Interviewer: The target is CdiI, a ribonuclease toxin immunity protein from Ralstonia solanacearum: MKGALKMDLFDAGGFRNDLDRIVKSFFNSIYDQGRFVWALKLLVKKQGCVINEDYCLFPDVEGAADPSFHFEGVMFGGPDGEVIVSEDQYDEYLNLACERYIGLCPNDFRDVGEILKGKLV

The starting design is a 68-residue minibinder: MKKLTLEEMVEELKKNKKLAKEFFKVVVLGLGEIPITKEMQELFHIFIRVRKEYTERYGFEEFVKLFQ

A model of the two together, with the target as the first chain:
Amino acid sequence: MKGALKMDLFDAGGFRNDLDRIVKSFFNSIYDQGRFVWALKLLVKKQGCVINEDYCLFPDVEGAADPSFHFEGVMFGGPDGEVIVSEDQYDEYLNLACERYIGLCPNDFRDVGEILKGKLV
Amino acid sequence: MKKLTLEEMVEELKKNKKLAKEFFKVVVLGLGEIPITKEMQELFHIFIRVRKEYTERYGFEEFVKLFQ
């Protein structure tokens, strides 16, 4: 049997548009690779990461020479494209991803809660 | 910074080959994960663009050879 019945963090059939798909695919990737908590620790500090071909990056207006990093919001990318979401959209997705994660992995409830308490505003 | 050509982006990866190979290991080989610091972001994004554009022009095998 090819593994247990493993649910995705977000169902593929529920994507509203290209932006929604790209963002949720990032969260599915960190979940599928068993790295959700590792990534969450970085994301709450607004530090980027990559796992497989999926990535989340934050703006660097002051340090980056490349104008593509003078954006506002949060960048998500993967094989299907790249999008920038607002800070409010980012917060909504992050909270939704954590909510779904706790539902699938309730033993991590305390760890997720502690990490979220340290989230930068 | 000015938009780089594909050839210029390949040269940037060659200048930073150790880090570019770490990106290759994670992105192409699926081995591990990387926190991306602000200093790494431009080179990482160049890597992503080269993977896409070089594969489209020359094929995936030729892209892989860049890291051999």

How does it sit?

Designer: A short binder strand and the following loop pair with the backbone of target Gly48 and Val50. The binder's third helix lies across target Tyr55, Leu57 and Phe69, while its second meets target Val50, Ile51 and Glu53. Every structure and outcome here comes from computation, not experiment.

Interviewer: On the binder strand, Glu33 forms a salt bridge with target Arg35, and Pro35 rests against target Trp38 and Leu42. What about p.Glu33Asp with p.Pro35Leu?

Designer: The pair is expected to hurt. Aspartate keeps the bridge, but leucine loses target Trp38. That loss may matter, though neither substitution is isolated.

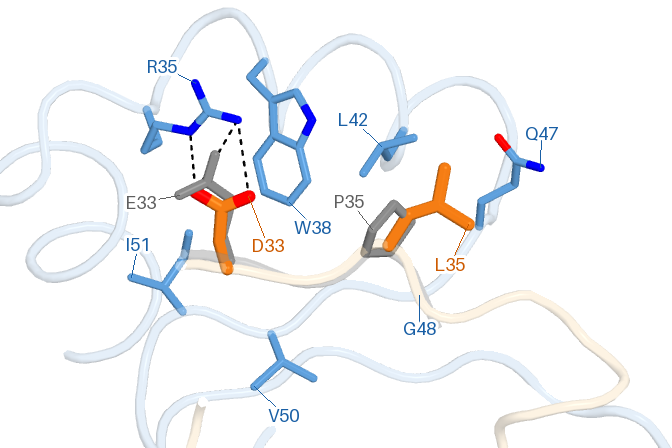
Binder p.Glu33Asp and p.Pro35Leu, with old side chains gray, new ones orange, and target residues including Arg35, Trp38 and Leu42 blue. Throughout, dashed lines are the polar contacts of just the one model drawn; some don't hold up in repeat predictions, and the text doesn't count them.

Interviewer: Binder Met1 contacts target Ala65 and Asp66, while neighboring Lys2 has no steady partner. What do p.Met1Gly and p.Lys2Arg do?

Designer: They are expected to help, and both enter the working design. Glycine only grazes the target and arginine finds no steady partner, so the contacts don't explain the gain.

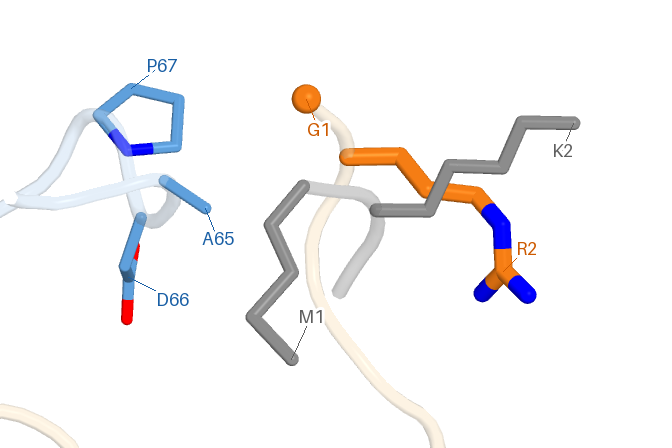
Binder p.Met1Gly and p.Lys2Arg near target Ala65, Asp66 and Pro67.

Interviewer: Just past the strand, binder Ile36 nestles among target Gly48, Cys49, Val50 and Leu57. How does p.Ile36His fare?

Designer: It is expected to hurt badly. The backbone hydrogen bond to target Gly48 survives, but this position loses target Leu57. A polar ring probably fits this hydrophobic patch poorly.

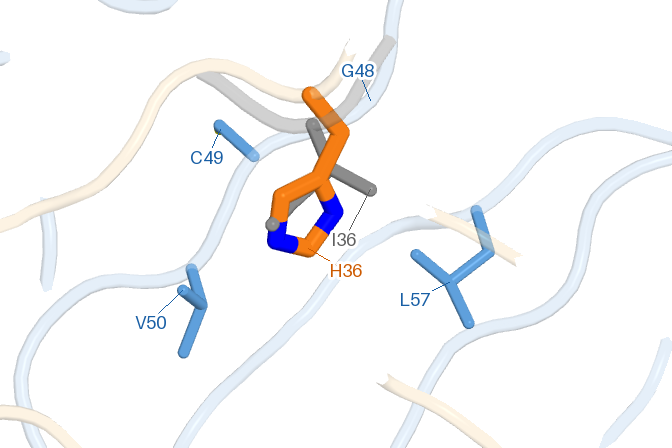
Binder p.Ile36His beside target Val50 and Leu57.

Interviewer: Suppose p.Ile36Gln comes with p.Val27Ile, where the second helix touches target Glu53?

Designer: That trial is also expected to hurt greatly. Binder Ile27 makes only glancing contact, while Gln36 keeps its predecessor's partners. An amide may suit those nonpolar neighbors poorly, though either substitution could contribute.

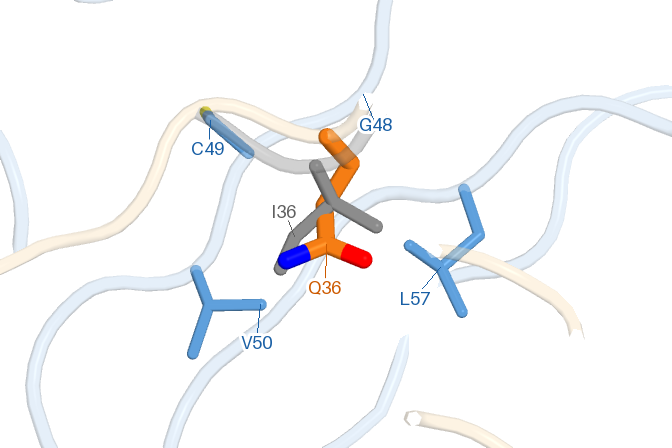
Binder p.Ile36Gln beside target Cys49, Val50 and Leu57.

Interviewer: Binder Val26 touches target Val50 and Ile51. In the third helix, Gln41 touches target Leu57 and Phe69 and bonds to the Phe58 backbone. What about p.Val26Tyr with p.Gln41Trp?

Designer: Little change is expected. Tryptophan keeps that bond and spreads along the target loop around Asp60, while tyrosine makes only faint contact. Gains and losses may cancel.

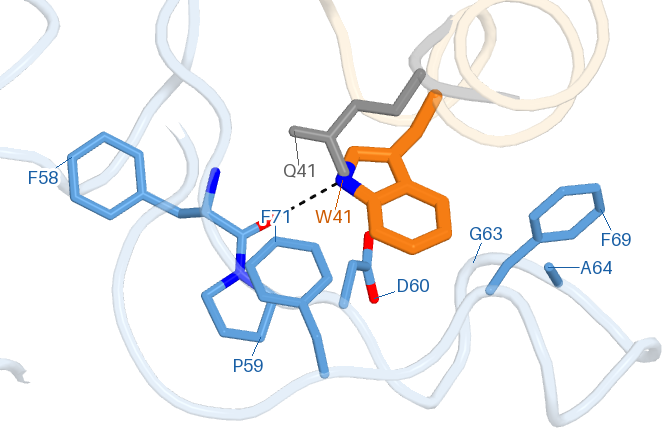
Binder p.Gln41Trp near target Phe58, Asp60 and Phe69.

Interviewer: Back at the strand facing target Arg35, Trp38 and Leu42, what of p.Glu33Leu with p.Pro35Asn?

Designer: Together they are expected to hurt severely. The salt bridge goes, and binder position 35 again loses target Trp38. Proline's rigid ring may both shape the strand and fit against that aromatic side chain.

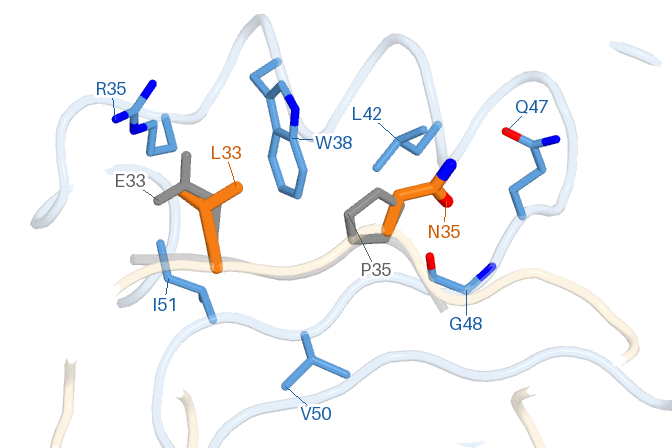
Binder p.Glu33Leu and p.Pro35Asn near target Arg35, Trp38 and Leu42.

Interviewer: And p.Ile36Lys, replacing the isoleucine against target Val50 and Leu57?

Designer: It is expected to hurt a great deal. No reliable bound arrangement emerges, so the cost of burying a charge is only a plausible explanation.

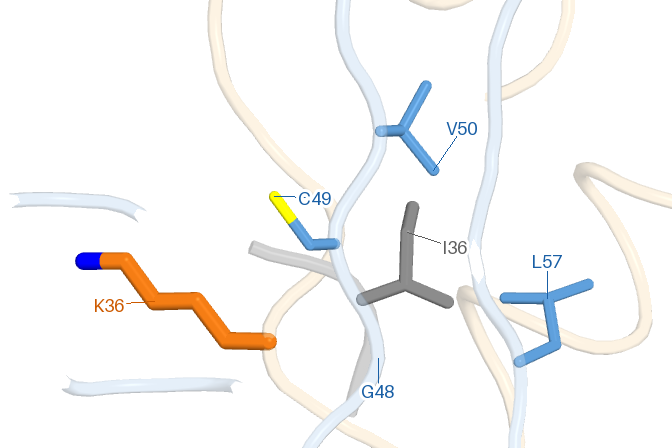
Binder p.Ile36Lys with target Val50 and Leu57.

Interviewer: Binder loop residue Gly30 brushes target Asn52, and Ile34 pairs with target Val50. What follows from p.Gly30Ser and p.Ile34Val?

Designer: The prediction is essentially unchanged. Serine stays peripheral, and valine loses packing against target Val50 but keeps the backbone hydrogen bond, which probably matters more.

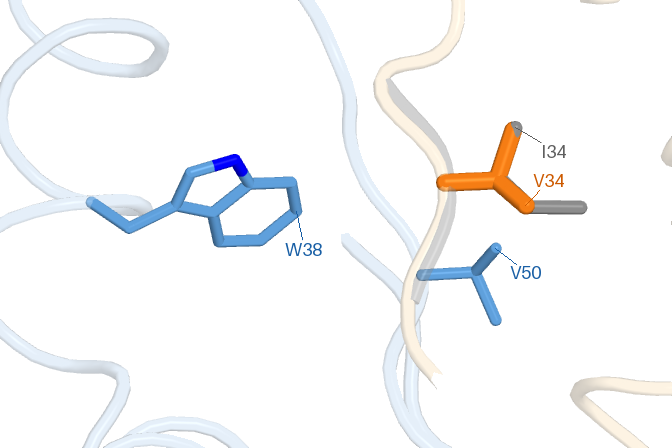
Binder p.Ile34Val near target Trp38 and Val50.

Interviewer: What if p.Glu33Ile and p.Ile34Leu replace the partners of target Arg35 and Val50?

Designer: They are expected to be neutral. Packing and backbone pairing persist without the salt bridge, so it looks dispensable. That points toward losing binder Pro35 as the earlier problem, without proving it.

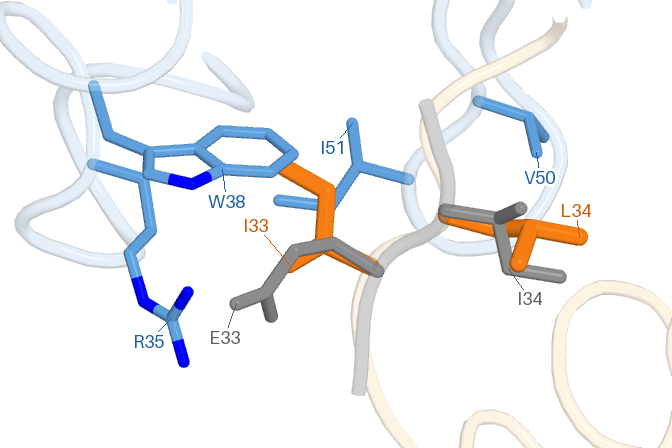
Binder p.Glu33Ile and p.Ile34Leu near target Arg35, Trp38 and Val50.

Interviewer: In the third helix, binder His45 touches target Phe69 and hydrogen-bonds to target Glu82. What does p.His45Met do?

Designer: It is expected to help greatly, and joins the working design. Methionine gives up that bond and reaches target Leu57, Phe69, Phe71 and Met75. Its flexible, nonpolar chain probably fits this hydrophobic cluster better. Nearby, binder Ile46 gains contact with target Phe69, and binder Arg49 bonds to target Ser68.

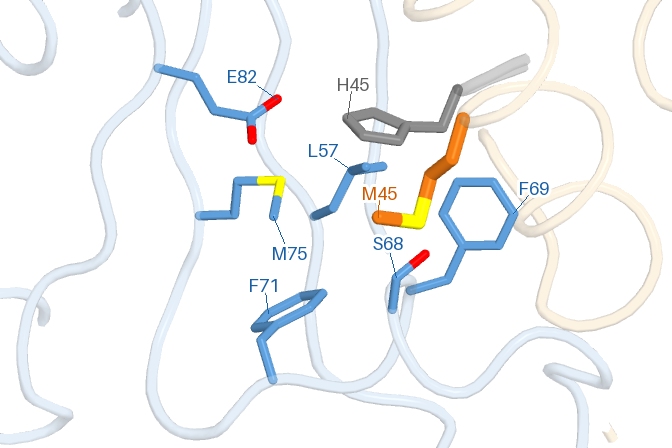
Binder p.His45Met among target Leu57, Phe69, Phe71, Met75 and Glu82.

Interviewer: How about p.Ile34Gln, where the strand pairs with target Val50?

Designer: No real difference is expected. Glutamine keeps both the backbone bond and the packing, again suggesting that side-chain identity matters little here.

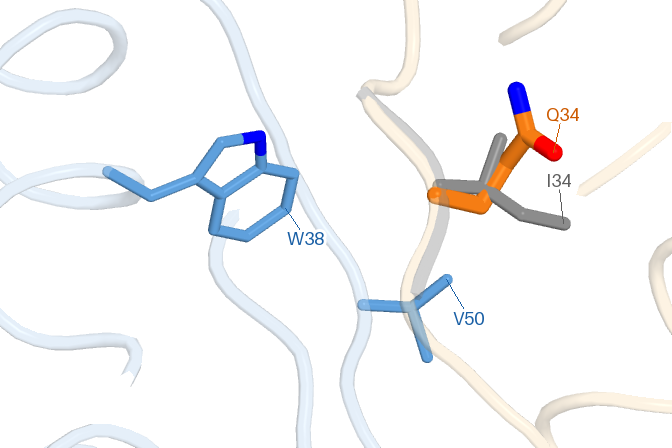
Binder p.Ile34Gln near target Trp38 and Val50.

Interviewer: Binder Val27 leans on target Glu53, and Met45 sits in the hydrophobic cluster. What about p.Val27Ala with p.Met45Gln?

Designer: This pair is expected to help, and the working design takes both. Glutamine keeps target Leu57 and Phe69 and bonds to the latter's backbone. Alanine makes little contact, but binder Val26 and Gly32 gain backbone bonds to target Glu53 and Asn52, while binder Arg51 loses its salt bridge to that glutamate. A smaller residue may let the backbones approach, though the credit cannot be divided.

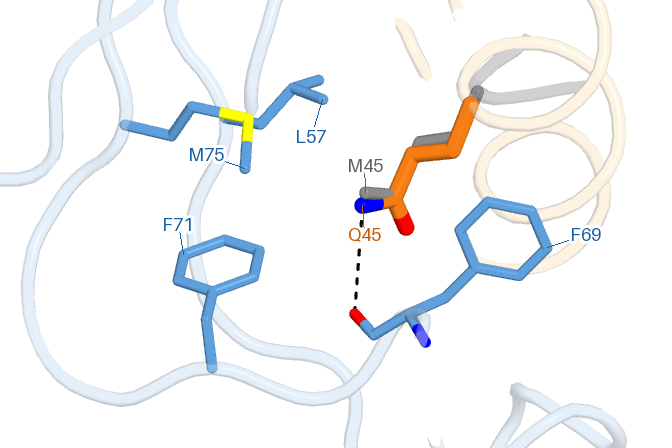
Binder p.Met45Gln among target Leu57, Phe69, Phe71 and Met75.

Interviewer: Early in the third helix, binder Lys38 lies against target Asp60. What happens with p.Lys38Glu?

Designer: The charge reversal is expected to neither help nor hurt. Glutamate has no lasting contact, suggesting that lysine contributes little.

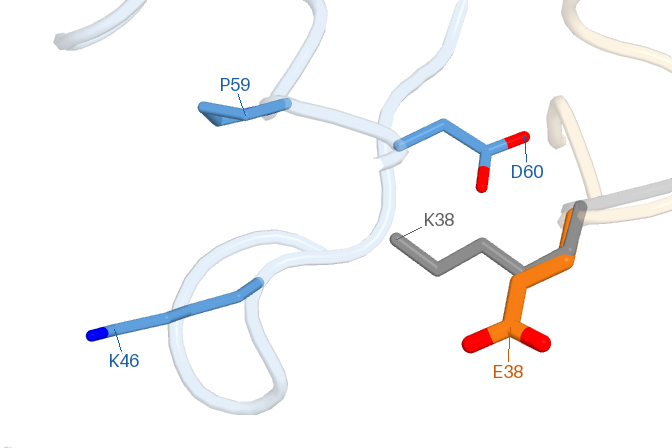
Binder p.Lys38Glu near target Lys46, Pro59 and Asp60.

Interviewer: Binder Gln45 touches target Leu57 and Phe69, whereas binder Arg57 has no steady partner. And p.Gln45Leu with p.Arg57Lys?

Designer: The prediction stays level, so the working design keeps glutamine. Leucine trades the hydrogen bond for contact with target Met75, perhaps an even exchange, and lysine remains unengaged.

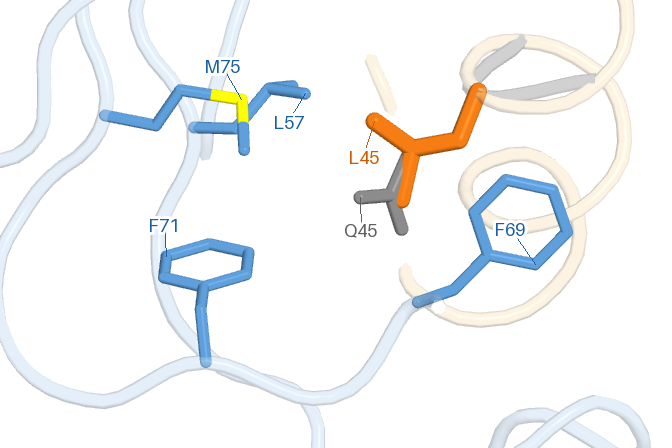
Binder p.Gln45Leu among target Leu57, Phe69 and Met75.

Interviewer: Binder Ala27 grazes target Val50 and Glu53, and loop residue Thr37 grazes target Gln47. What of p.Ala27Asn with p.Thr37Leu?

Designer: They are expected to hurt. Both make only light contact, and the backbone bonds to target Asn52 and Glu53 disappear, although binder Arg51 regains its bridge. Asparagine may hold the backbones apart.

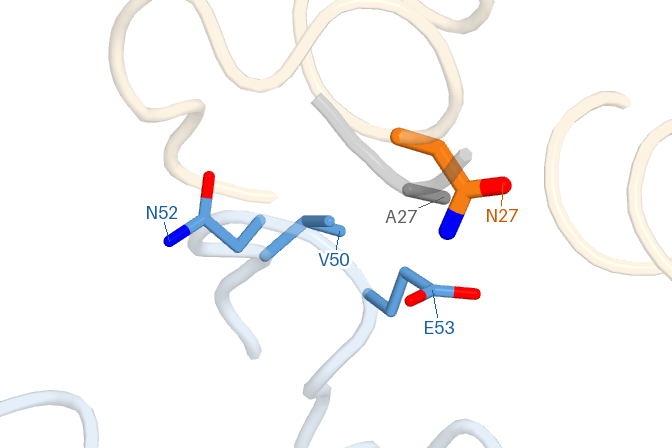
Binder p.Ala27Asn near target Val50, Asn52 and Glu53.

Interviewer: Binder Ala27 and Gly30 both brush target Glu53. How do p.Ala27Tyr and p.Gly30Gln fare?

Designer: This trial is expected to hurt too. Tyrosine meets target Glu53 and Tyr55, and glutamine bonds to that glutamate, but binder Val26 loses its backbone bond. The added side-chain contacts apparently fail to compensate.

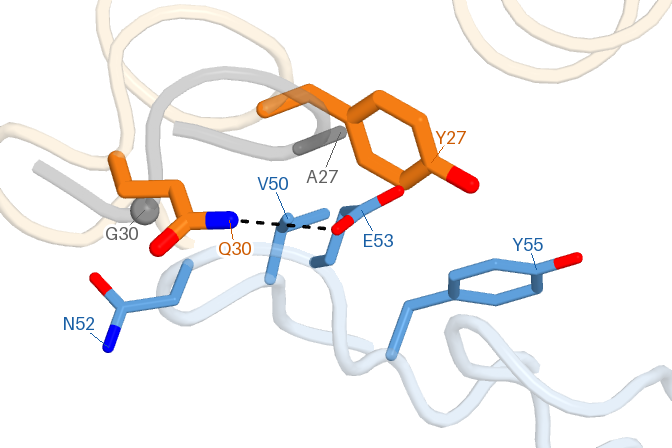
Binder p.Ala27Tyr and p.Gly30Gln near target Asn52, Glu53 and Tyr55.

Interviewer: Near the binder's N-terminus, Lys3 rests on target Asp66. What does p.Lys3Ser do?

Designer: It is expected to leave things much the same. Serine merely skims target Asp66 and Ser68, so the lysine contact seems optional.

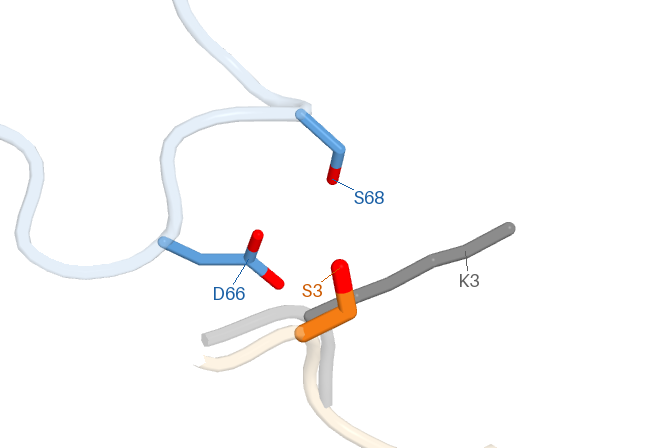
Binder p.Lys3Ser near target Asp66 and Ser68.

Interviewer: And p.Ile36Tyr, where isoleucine bonds to target Gly48 and lies against Val50 and Leu57?

Designer: That substitution is expected to hurt sharply. Tyrosine holds no steady contact, even through its backbone. The ring is probably too bulky for the site.

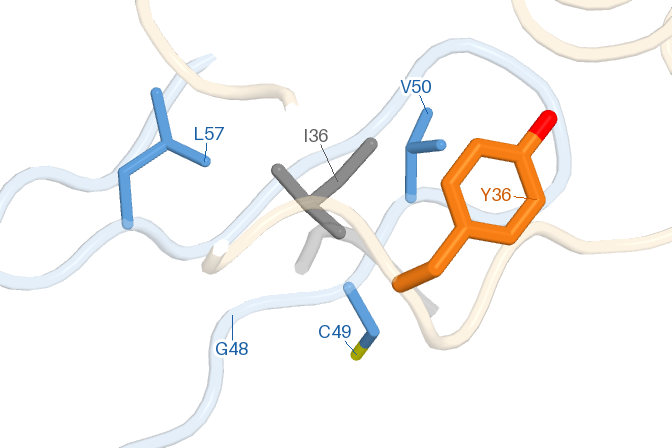
Binder p.Ile36Tyr with target Gly48, Val50 and Leu57.

Interviewer: Which design comes out best overall?

Designer: The one carrying p.Met1Gly, p.Lys2Arg, p.Val27Ala and p.His45Gln, which has a confidently modelled interface and is predicted to be far better than the start: GRKLTLEEMVEELKKNKKLAKEFFKVAVLGLGEIPITKEMQELFQIFIRVRKEYTERYGFEEFVKLFQ

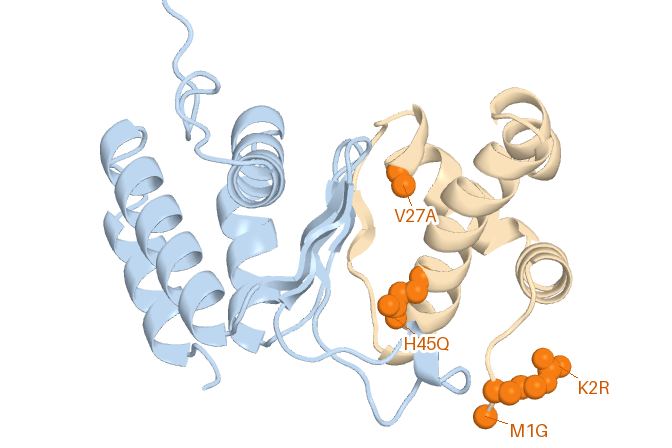
The final complex, with the target pale blue, the binder pale orange, and side chains that differ from the start as orange spheres.

Interviewer: What does this target want from a binder?

Designer: The predictions favor backbone pairing with target Gly48, Val50, Asn52 and Glu53, anchored by binder Ile36 against target Val50 and Leu57. They disfavor polar, charged or aromatic replacements for that isoleucine. Paired substitutions also suggest keeping binder Pro35 against target Trp38 and a small residue at binder position 27.

Along the third helix, binder Phe44 and Ile48 cover target Tyr55, though no trial varies them. At binder position 45, the predictions favor methionine over histidine, and glutamine or leucine also serves alongside Ala27. All three are uncharged side chains that reach target Leu57 and Phe69. Binder positions 3, 33, 34 and 38 look more tolerant. Overall, the predictions favor close backbone pairing and well-fitted hydrophobic packing over salt bridges or extra bulk.